Engineer: How does a binder grip exposed strands where hydrophobic side chains lie among charged ones and backbone groups? That is the problem posed by this site on the DUF4864 domain-containing protein of Aminobacter carboxidus.

The target is: MRSAAIALMLLVLALPARADHFSIHEVQKTITEQITAFRSGDHARAYELSAPNVRENYPTLASYMALIKDSFQPIADARAFVFGPVDEINISTITQEVIIEGSDGGTYQAFYTLELQGDGVWRITGVTIQQANDRLI

The starting nanobody, numbered sequentially rather than by an antibody scheme, is: QVQLVESGGGLVQAGGSLRLSCTASGRTSGLNAMAWFRQAPGKEREFLATVFLSSGSTYYMDSVKGRFTISRDKGKNTVYLQMDSLKPEDTAVYYCTADENGPYNYQYWGQGTQVTVSS

Structure prediction before any mutation:
Amino acid sequence: MRSAAIALMLLVLALPARADHFSIHEVQKTITEQITAFRSGDHARAYELSAPNVRENYPTLASYMALIKDSFQPIADARAFVFGPVDEINISTITQEVIIEGSDGGTYQAFYTLELQGDGVWRITGVTIQQANDRLI
Amino acid sequence: QVQLVESGGGLVQAGGSLRLSCTASGRTSGLNAMAWFRQAPGKEREFLATVFLSSGSTYYMDSVKGRFTISRDKGKNTVYLQMDSLKPEDTAVYYCTADENGPYNYQYWGQGTQVTVSS
């Protein structure tokens, strides 16, 4: 038996399993699409990007947009935003911090929770928002 | 389309200070924000601070708040990271990033500048 047949034995290094760069990109895409939908007035699209639990609690587009106006205006009117840290809760649940420049010039922290849906789409199950730096003082 | 060049890295003793700078060039009119990240050996990139270019508003992670200050030179598309009270744990490659409207954040990255804090 000639050792030449073994010379092609590849060391299969298991790459570190980065917890799914694809999932993080898909989460960020959903968030970007929702903020873009608010900016363009495509409220039906913004509503579609929320998960069933949100739509069950706000079963009409009108009721959903009333929530957004009453409690999430800095998101709805965001001038700009950037992504902060991501926290991968599990394979199907990701929390993404978003730093938002509001139309008032203020800086806000938003914490988006997204869940992978049965159709393979990441949808928003919850958002909390606060003005930045108030929490740390 | 946008090039970012960092400078100001180096070796410093613990407790010391450094000022990093990052100059954006090219098609910069669409940029919304600039930010600083760092990557220590064997660790993931860590978001540190951002400045929104329209308002000048800033945001800092807790790990650097009070020690690091992000600022900008409005006329030169340059942002700075003033780093005070440096610790050995701040040793990393520091990256400038920039964001514009698009489907994903942080489209532009500098090459990085090394900061080494000796004990």

Analyst: All structures and binding outcomes here are computed, not measured.

Engineer: Is the L31T variant worth pursuing for binding?

Analyst: Not for binding, which is predicted to be unchanged. Neither leucine nor threonine at this CDR1 position keeps contact with the target, so the starting design stays.

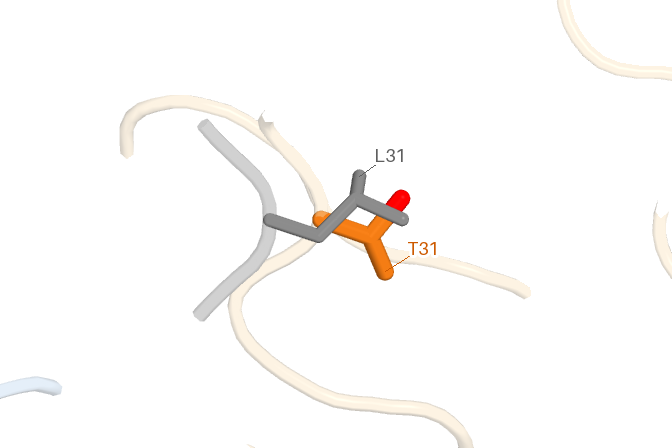
L31T, with the old side chain gray and the new orange; target residues, blue in other close-ups, are too distant to appear. In every panel, a dashed line is a polar contact in that particular model; only those that persist from model to model count as bonds in the text.

Engineer: Would it bind better or worse after F52L/Y104K?

Analyst: Far worse, by prediction. Binder Phe52 in CDR2 lies against target Ala80, Phe81, Val82, Ile99, Ile100 and Glu101, while binder Tyr104 meets target His25. The variant cannot be placed reliably. Leucine may cover that broad patch poorly, but either edit could be responsible.

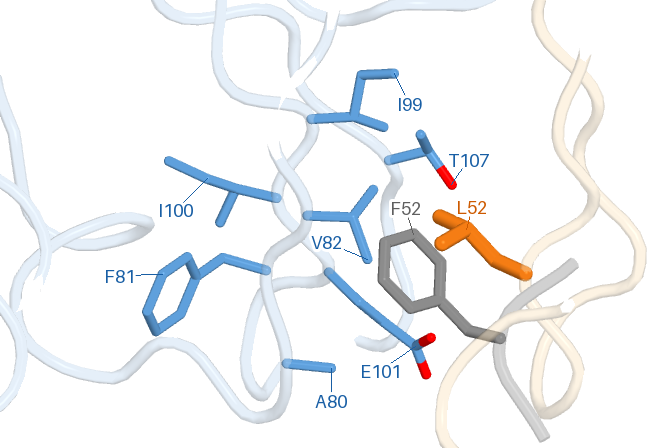
F52L beside target Ala80, Phe81, Val82 and Ile99.

Engineer: Is F52Y/S57G/D99M tolerated without loss of affinity?

Analyst: No, predicted affinity falls sharply, and no dependable pose emerges. Tyrosine adds a hydroxyl to the closely packed ring at binder position 52. The other edits replace Ser57, which hydrogen-bonds to the target's Gly105 backbone, and Asp99, which touches target Val82. Their effects cannot be separated.

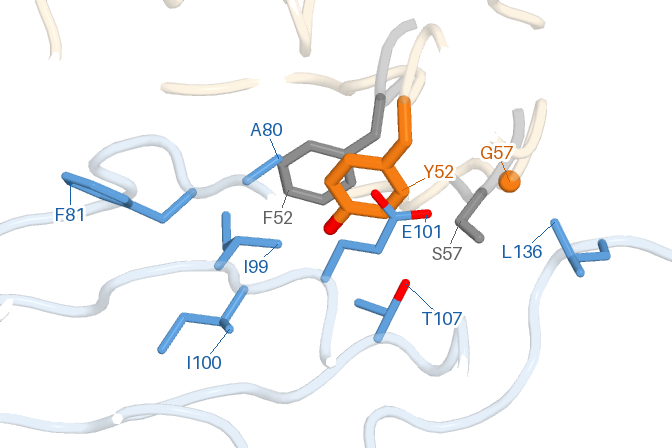
F52Y/S57G with target Ala80, Phe81, Ile99 and Glu101.

Engineer: Tell me whether S54K/S57Y binds better or worse than the best design so far.

Analyst: Much worse in the model, with no clear placement. Binder Ser54 only grazes target Arg79 and Glu101, so lysine would meet mixed charges. Tyrosine may be too bulky where binder Ser57 bonds to the target backbone.

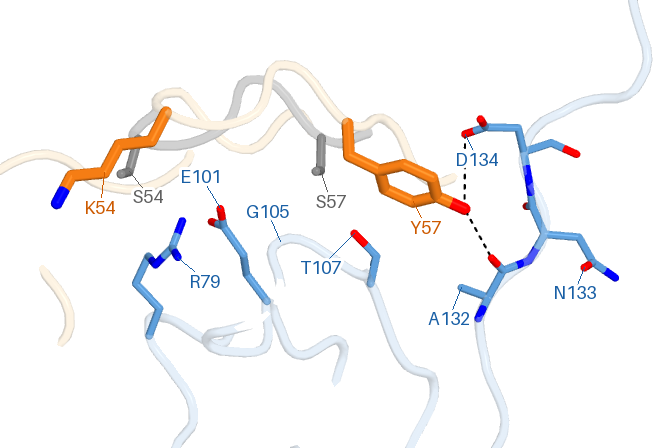
S54K/S57Y near target Arg79, Glu101, Gly105 and Thr107.

Engineer: Claim: Y59G and the best design so far bind about equally. True or false?

Analyst: False; the variant is predicted to bind worse. Binder Tyr59 hydrogen-bonds to target Glu97 and Gln109 and rests against Ile99, Thr107, Gln109 and Ala132. Glycine merely brushes Ile99. New contacts from binder Thr50 and Asn105 apparently cannot replace the ring and its hydroxyl.

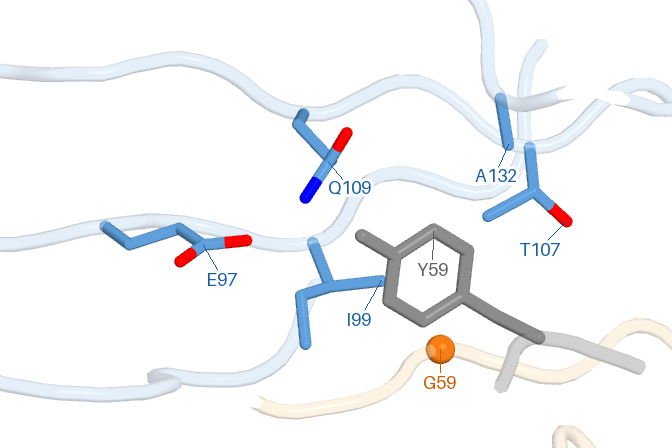
Y59G facing target Glu97, Ile99, Thr107, Gln109 and Ala132.

Engineer: Is G30S/D99N/Q107A worth pursuing?

Analyst: Yes, it is predicted to bind better and becomes the best design so far. Binder Asp99 leaned on target Val82, whereas Asn99 hydrogen-bonds to the target's Phe81 backbone. A neutral amide can donate a hydrogen bond and is easier to bury than a carboxylate. Binder positions 30 and 107 make no lasting contact before or after, though they may still contribute.

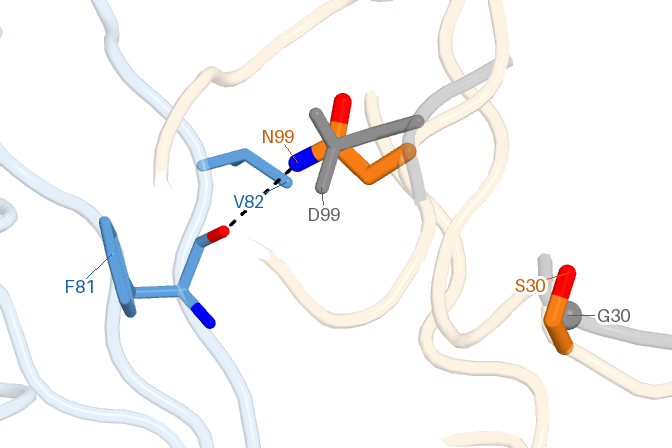
G30S/D99N with target Phe81 and Val82.

Engineer: Would binding be better or worse after P103S?

Analyst: Neither; it is expected to be similar. Both residues only skim target Thr32. Binder Tyr104 gains contact with that threonine without evident benefit, and proline stays.

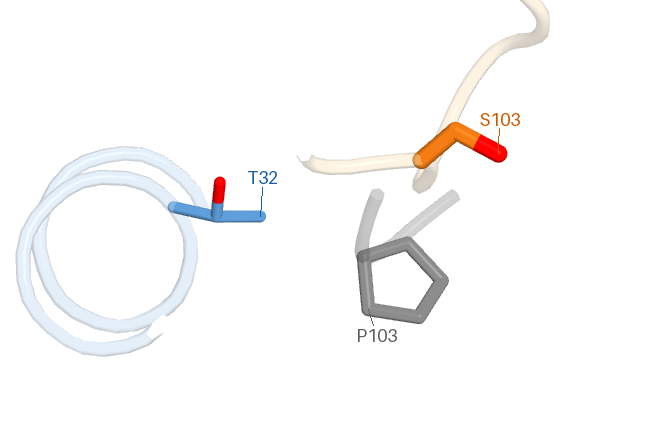
P103S near target Thr32.

Engineer: Is N32Q/N105I tolerated?

Analyst: No, modelled affinity is lost. Binder position 32 still touches target Ala80. Binder Asn105 lay against target Val82 and Phe83 and bonded to the Phe83 backbone; isoleucine instead meets target Thr32 and Phe81. That relocation may hurt, as may the longer glutamine.

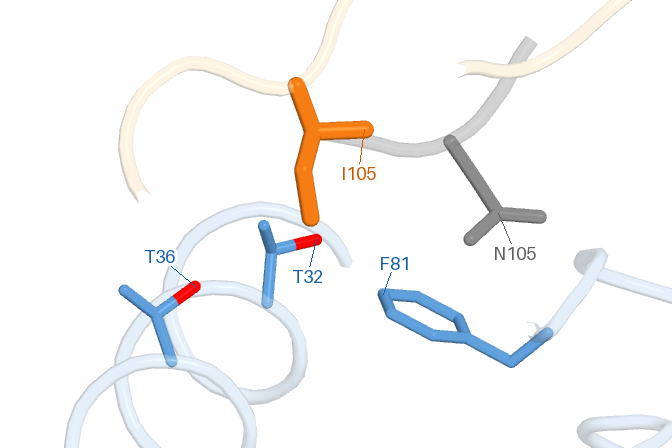
N105I with target Thr32, Thr36 and Phe81, the old binder laid onto the new pose.

Engineer: Tell me whether N105M alone leaves binding better or worse.

Analyst: Neither; predicted binding is about equal, so asparagine stays. Methionine gives up the backbone bond but keeps target Val82 and Phe83 and adds Phe81. Extra hydrophobic contact may offset the loss.

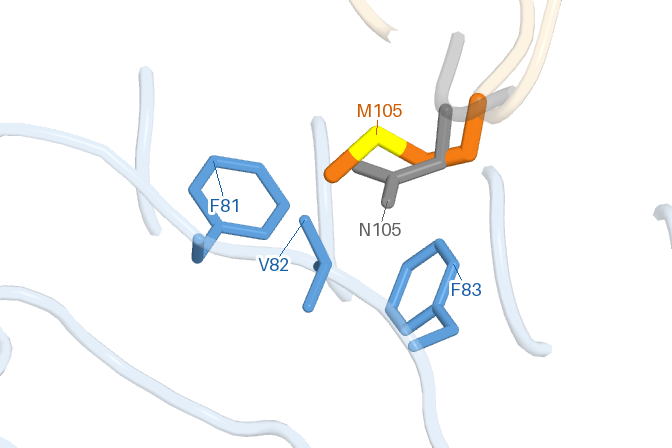
N105M against target Phe81, Val82 and Phe83.

Engineer: Claim: N32S makes no difference to binding. True or false?

Analyst: False; predicted binding improves, and the edit is kept. Serine eases away from target Ala80, and contacts rearrange. Binder Ser54 now hydrogen-bonds to target Arg79, while binder Asn101 bonds to the target's Phe81 backbone and, through its own backbone, to Arg39. Binder Asn99 and Tyr106 lose their bonds to the target backbone, and binder Thr50 leaves target Val82. The smaller residue may let the loops settle differently.

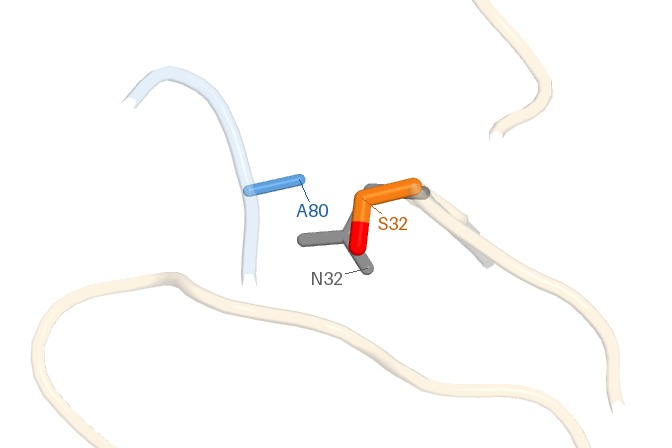
N32S beside target Ala80.

Engineer: Is S32T/N101A worth pursuing?

Analyst: Yes, it is predicted to bind better, and both edits carry forward. Threonine restores packing on target Ala80, plausibly through its extra methyl. Alanine gives up binder Asn101's contacts with target Arg39 and Phe81, but binder Asn105 takes over bonding to the Phe81 backbone. Neither edit can be credited alone.

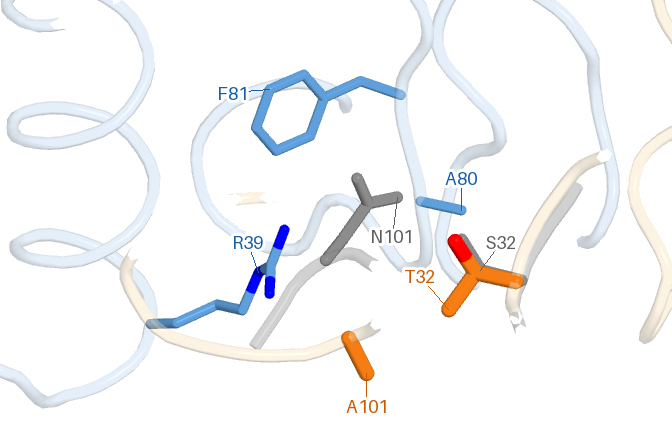
S32T/N101A with target Arg39, Ala80 and Phe81.

Engineer: Would it bind better or worse after A33V/F52L/N105S?

Analyst: Far worse, as computed, with no trustworthy pose. Binder Ala33 only grazes target Val82, but the other edits replace Phe52's broad ring and the asparagine holding target Phe81. Leucine at 52 is again a suspect, without being isolated.

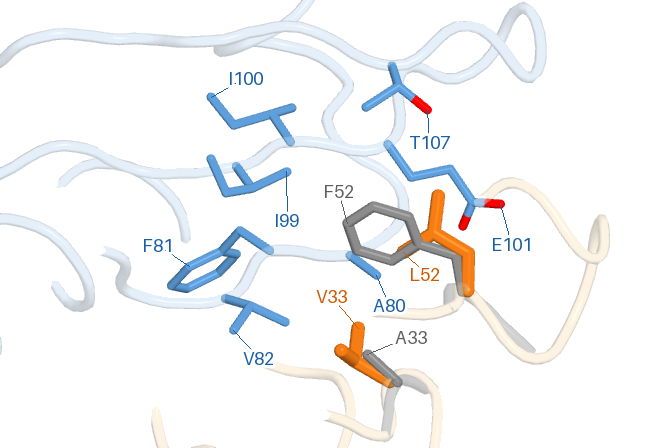
A33V/F52L laid onto the earlier design's pose, with target Ala80, Phe81, Val82 and Ile99.

Engineer: Is F52L/S57N/Y59K tolerated?

Analyst: No, the predicted loss is large, and the binder's position becomes uncertain. Three CDR2 contacts change together: the ring over target Val82 and Ile99, the bond to target Gly105, and the bonds to target Glu97 and Gln109. Lysine could in principle pair with Glu97, but lacks tyrosine's flat face.

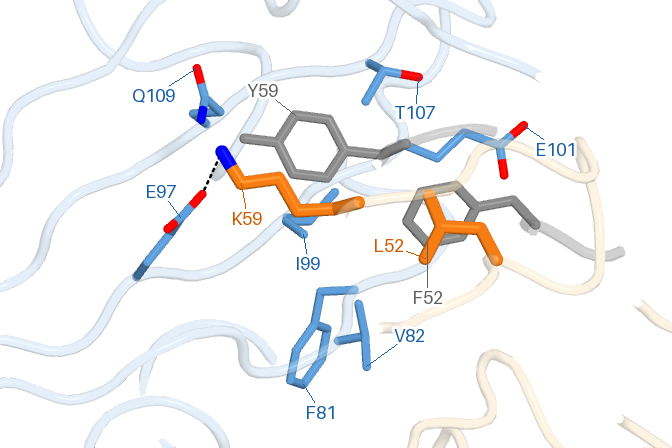
F52L/Y59K with target Val82, Glu97, Ile99 and Gln109.

Engineer: Tell me whether Y59N/N105M binds better or worse.

Analyst: Far worse in the prediction. Binder Asn59 reaches only target Thr107, and Met105 loses hold of target Phe81. The pose shifts: binder Ala33 and Phe37 gain contacts, while binder Thr32, Phe47 and Phe52 part from target Ala80, Gly84 and Val82, respectively. Losing tyrosine seems the likelier cause, although methionine was tolerated only in an earlier design.

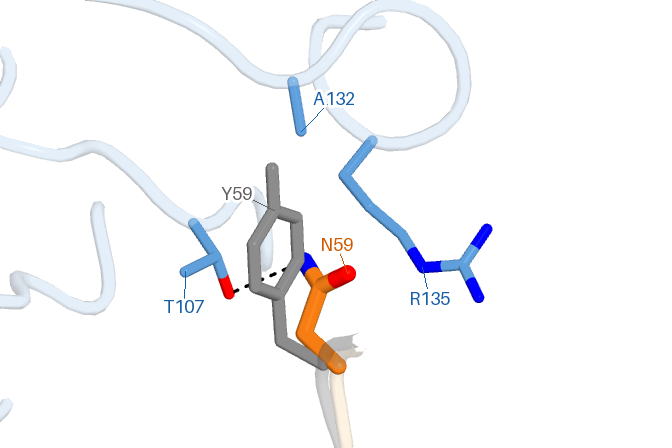
Y59N with target Thr107, Ala132 and Arg135, the old binder laid onto the new pose.

Engineer: Claim: F52Y/T58F/P103Y binds about as well as the best design so far. True or false?

Analyst: False; it is expected to bind much worse, and no convincing pose appears. Binder Thr58 lightly touches target Asp134 and Leu136, and binder Pro103's backbone bonds to target Thr36. All three edits add bulk, so crowding is plausible, but the culprit is unclear.

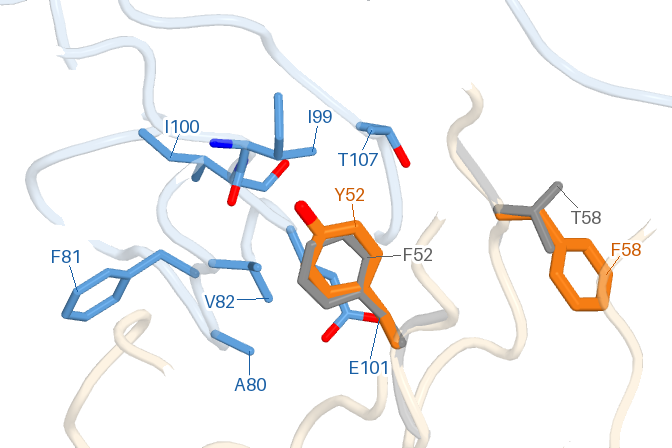
F52Y/T58F laid onto the earlier design's pose, with target Phe81, Val82, Ile99 and Glu101.

Engineer: Is G102D worth pursuing?

Analyst: No, predicted binding is worse. Aspartate, like glycine, only brushes target Thr36 and Arg39, forming no salt bridge. Binder Thr50, Pro103 and Tyr104 gain packing, but binder Thr32 leaves target Ala80 and binder Asn105 leaves target Phe81. Glycine may permit a CDR3 shape that aspartate disfavors.

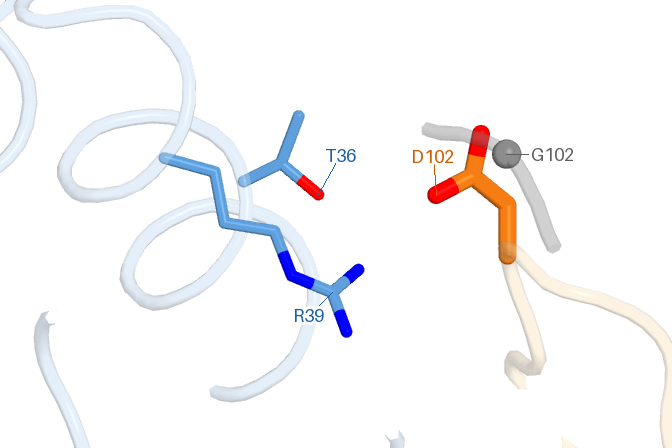
G102D near target Thr36 and Arg39.

Engineer: Which design is best overall?

Analyst: The one carrying G30S/N32T/D99N/N101A/Q107A. It is predicted to bind far better than the start, with a confidently modelled interface.

Its sequence is: QVQLVESGGGLVQAGGSLRLSCTASGRTSSLTAMAWFRQAPGKEREFLATVFLSSGSTYYMDSVKGRFTISRDKGKNTVYLQMDSLKPEDTAVYYCTANEAGPYNYAYWGQGTQVTVSS

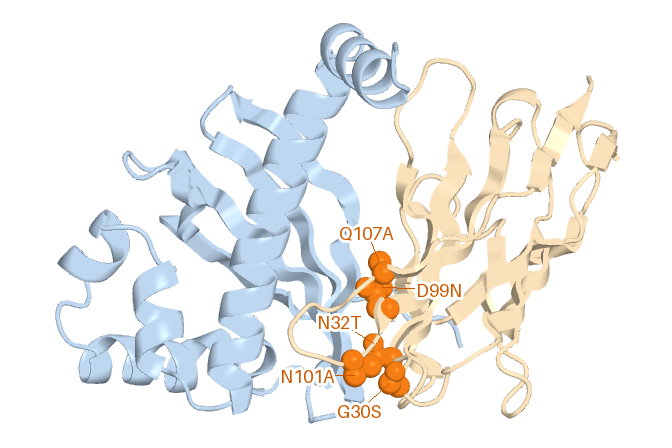
The final complex, with the target pale blue, the binder pale orange and side chains that differ from the start as orange spheres.

Engineer: What does this target want from a binder?

Analyst: The predictions favor two CDR2 aromatics across the target's strands: Phe52 over Ala80 to Val82 and Ile99 to Glu101, and Tyr59 bonding to Glu97 and Gln109. Only Tyr59 has a single edit supporting it, though every variant altering Phe52 or Ser57 fares far worse. Small polar binder residues Ser55 and Ser57 bond to target Glu101 and Gly105. The binder's framework adds untested contacts through Phe47, Tyr60, Met61 and a Lys65 salt bridge to target Asp134.

In the binder's other loops, they favor compact Thr32 against target Ala80, neutral Asn99 and Ala101 in the combinations seen, flexible Gly102, and Asn105 bonding to the target backbone. They argue against removing either aromatic, adding bulk in CDR2, or putting aspartate at 102.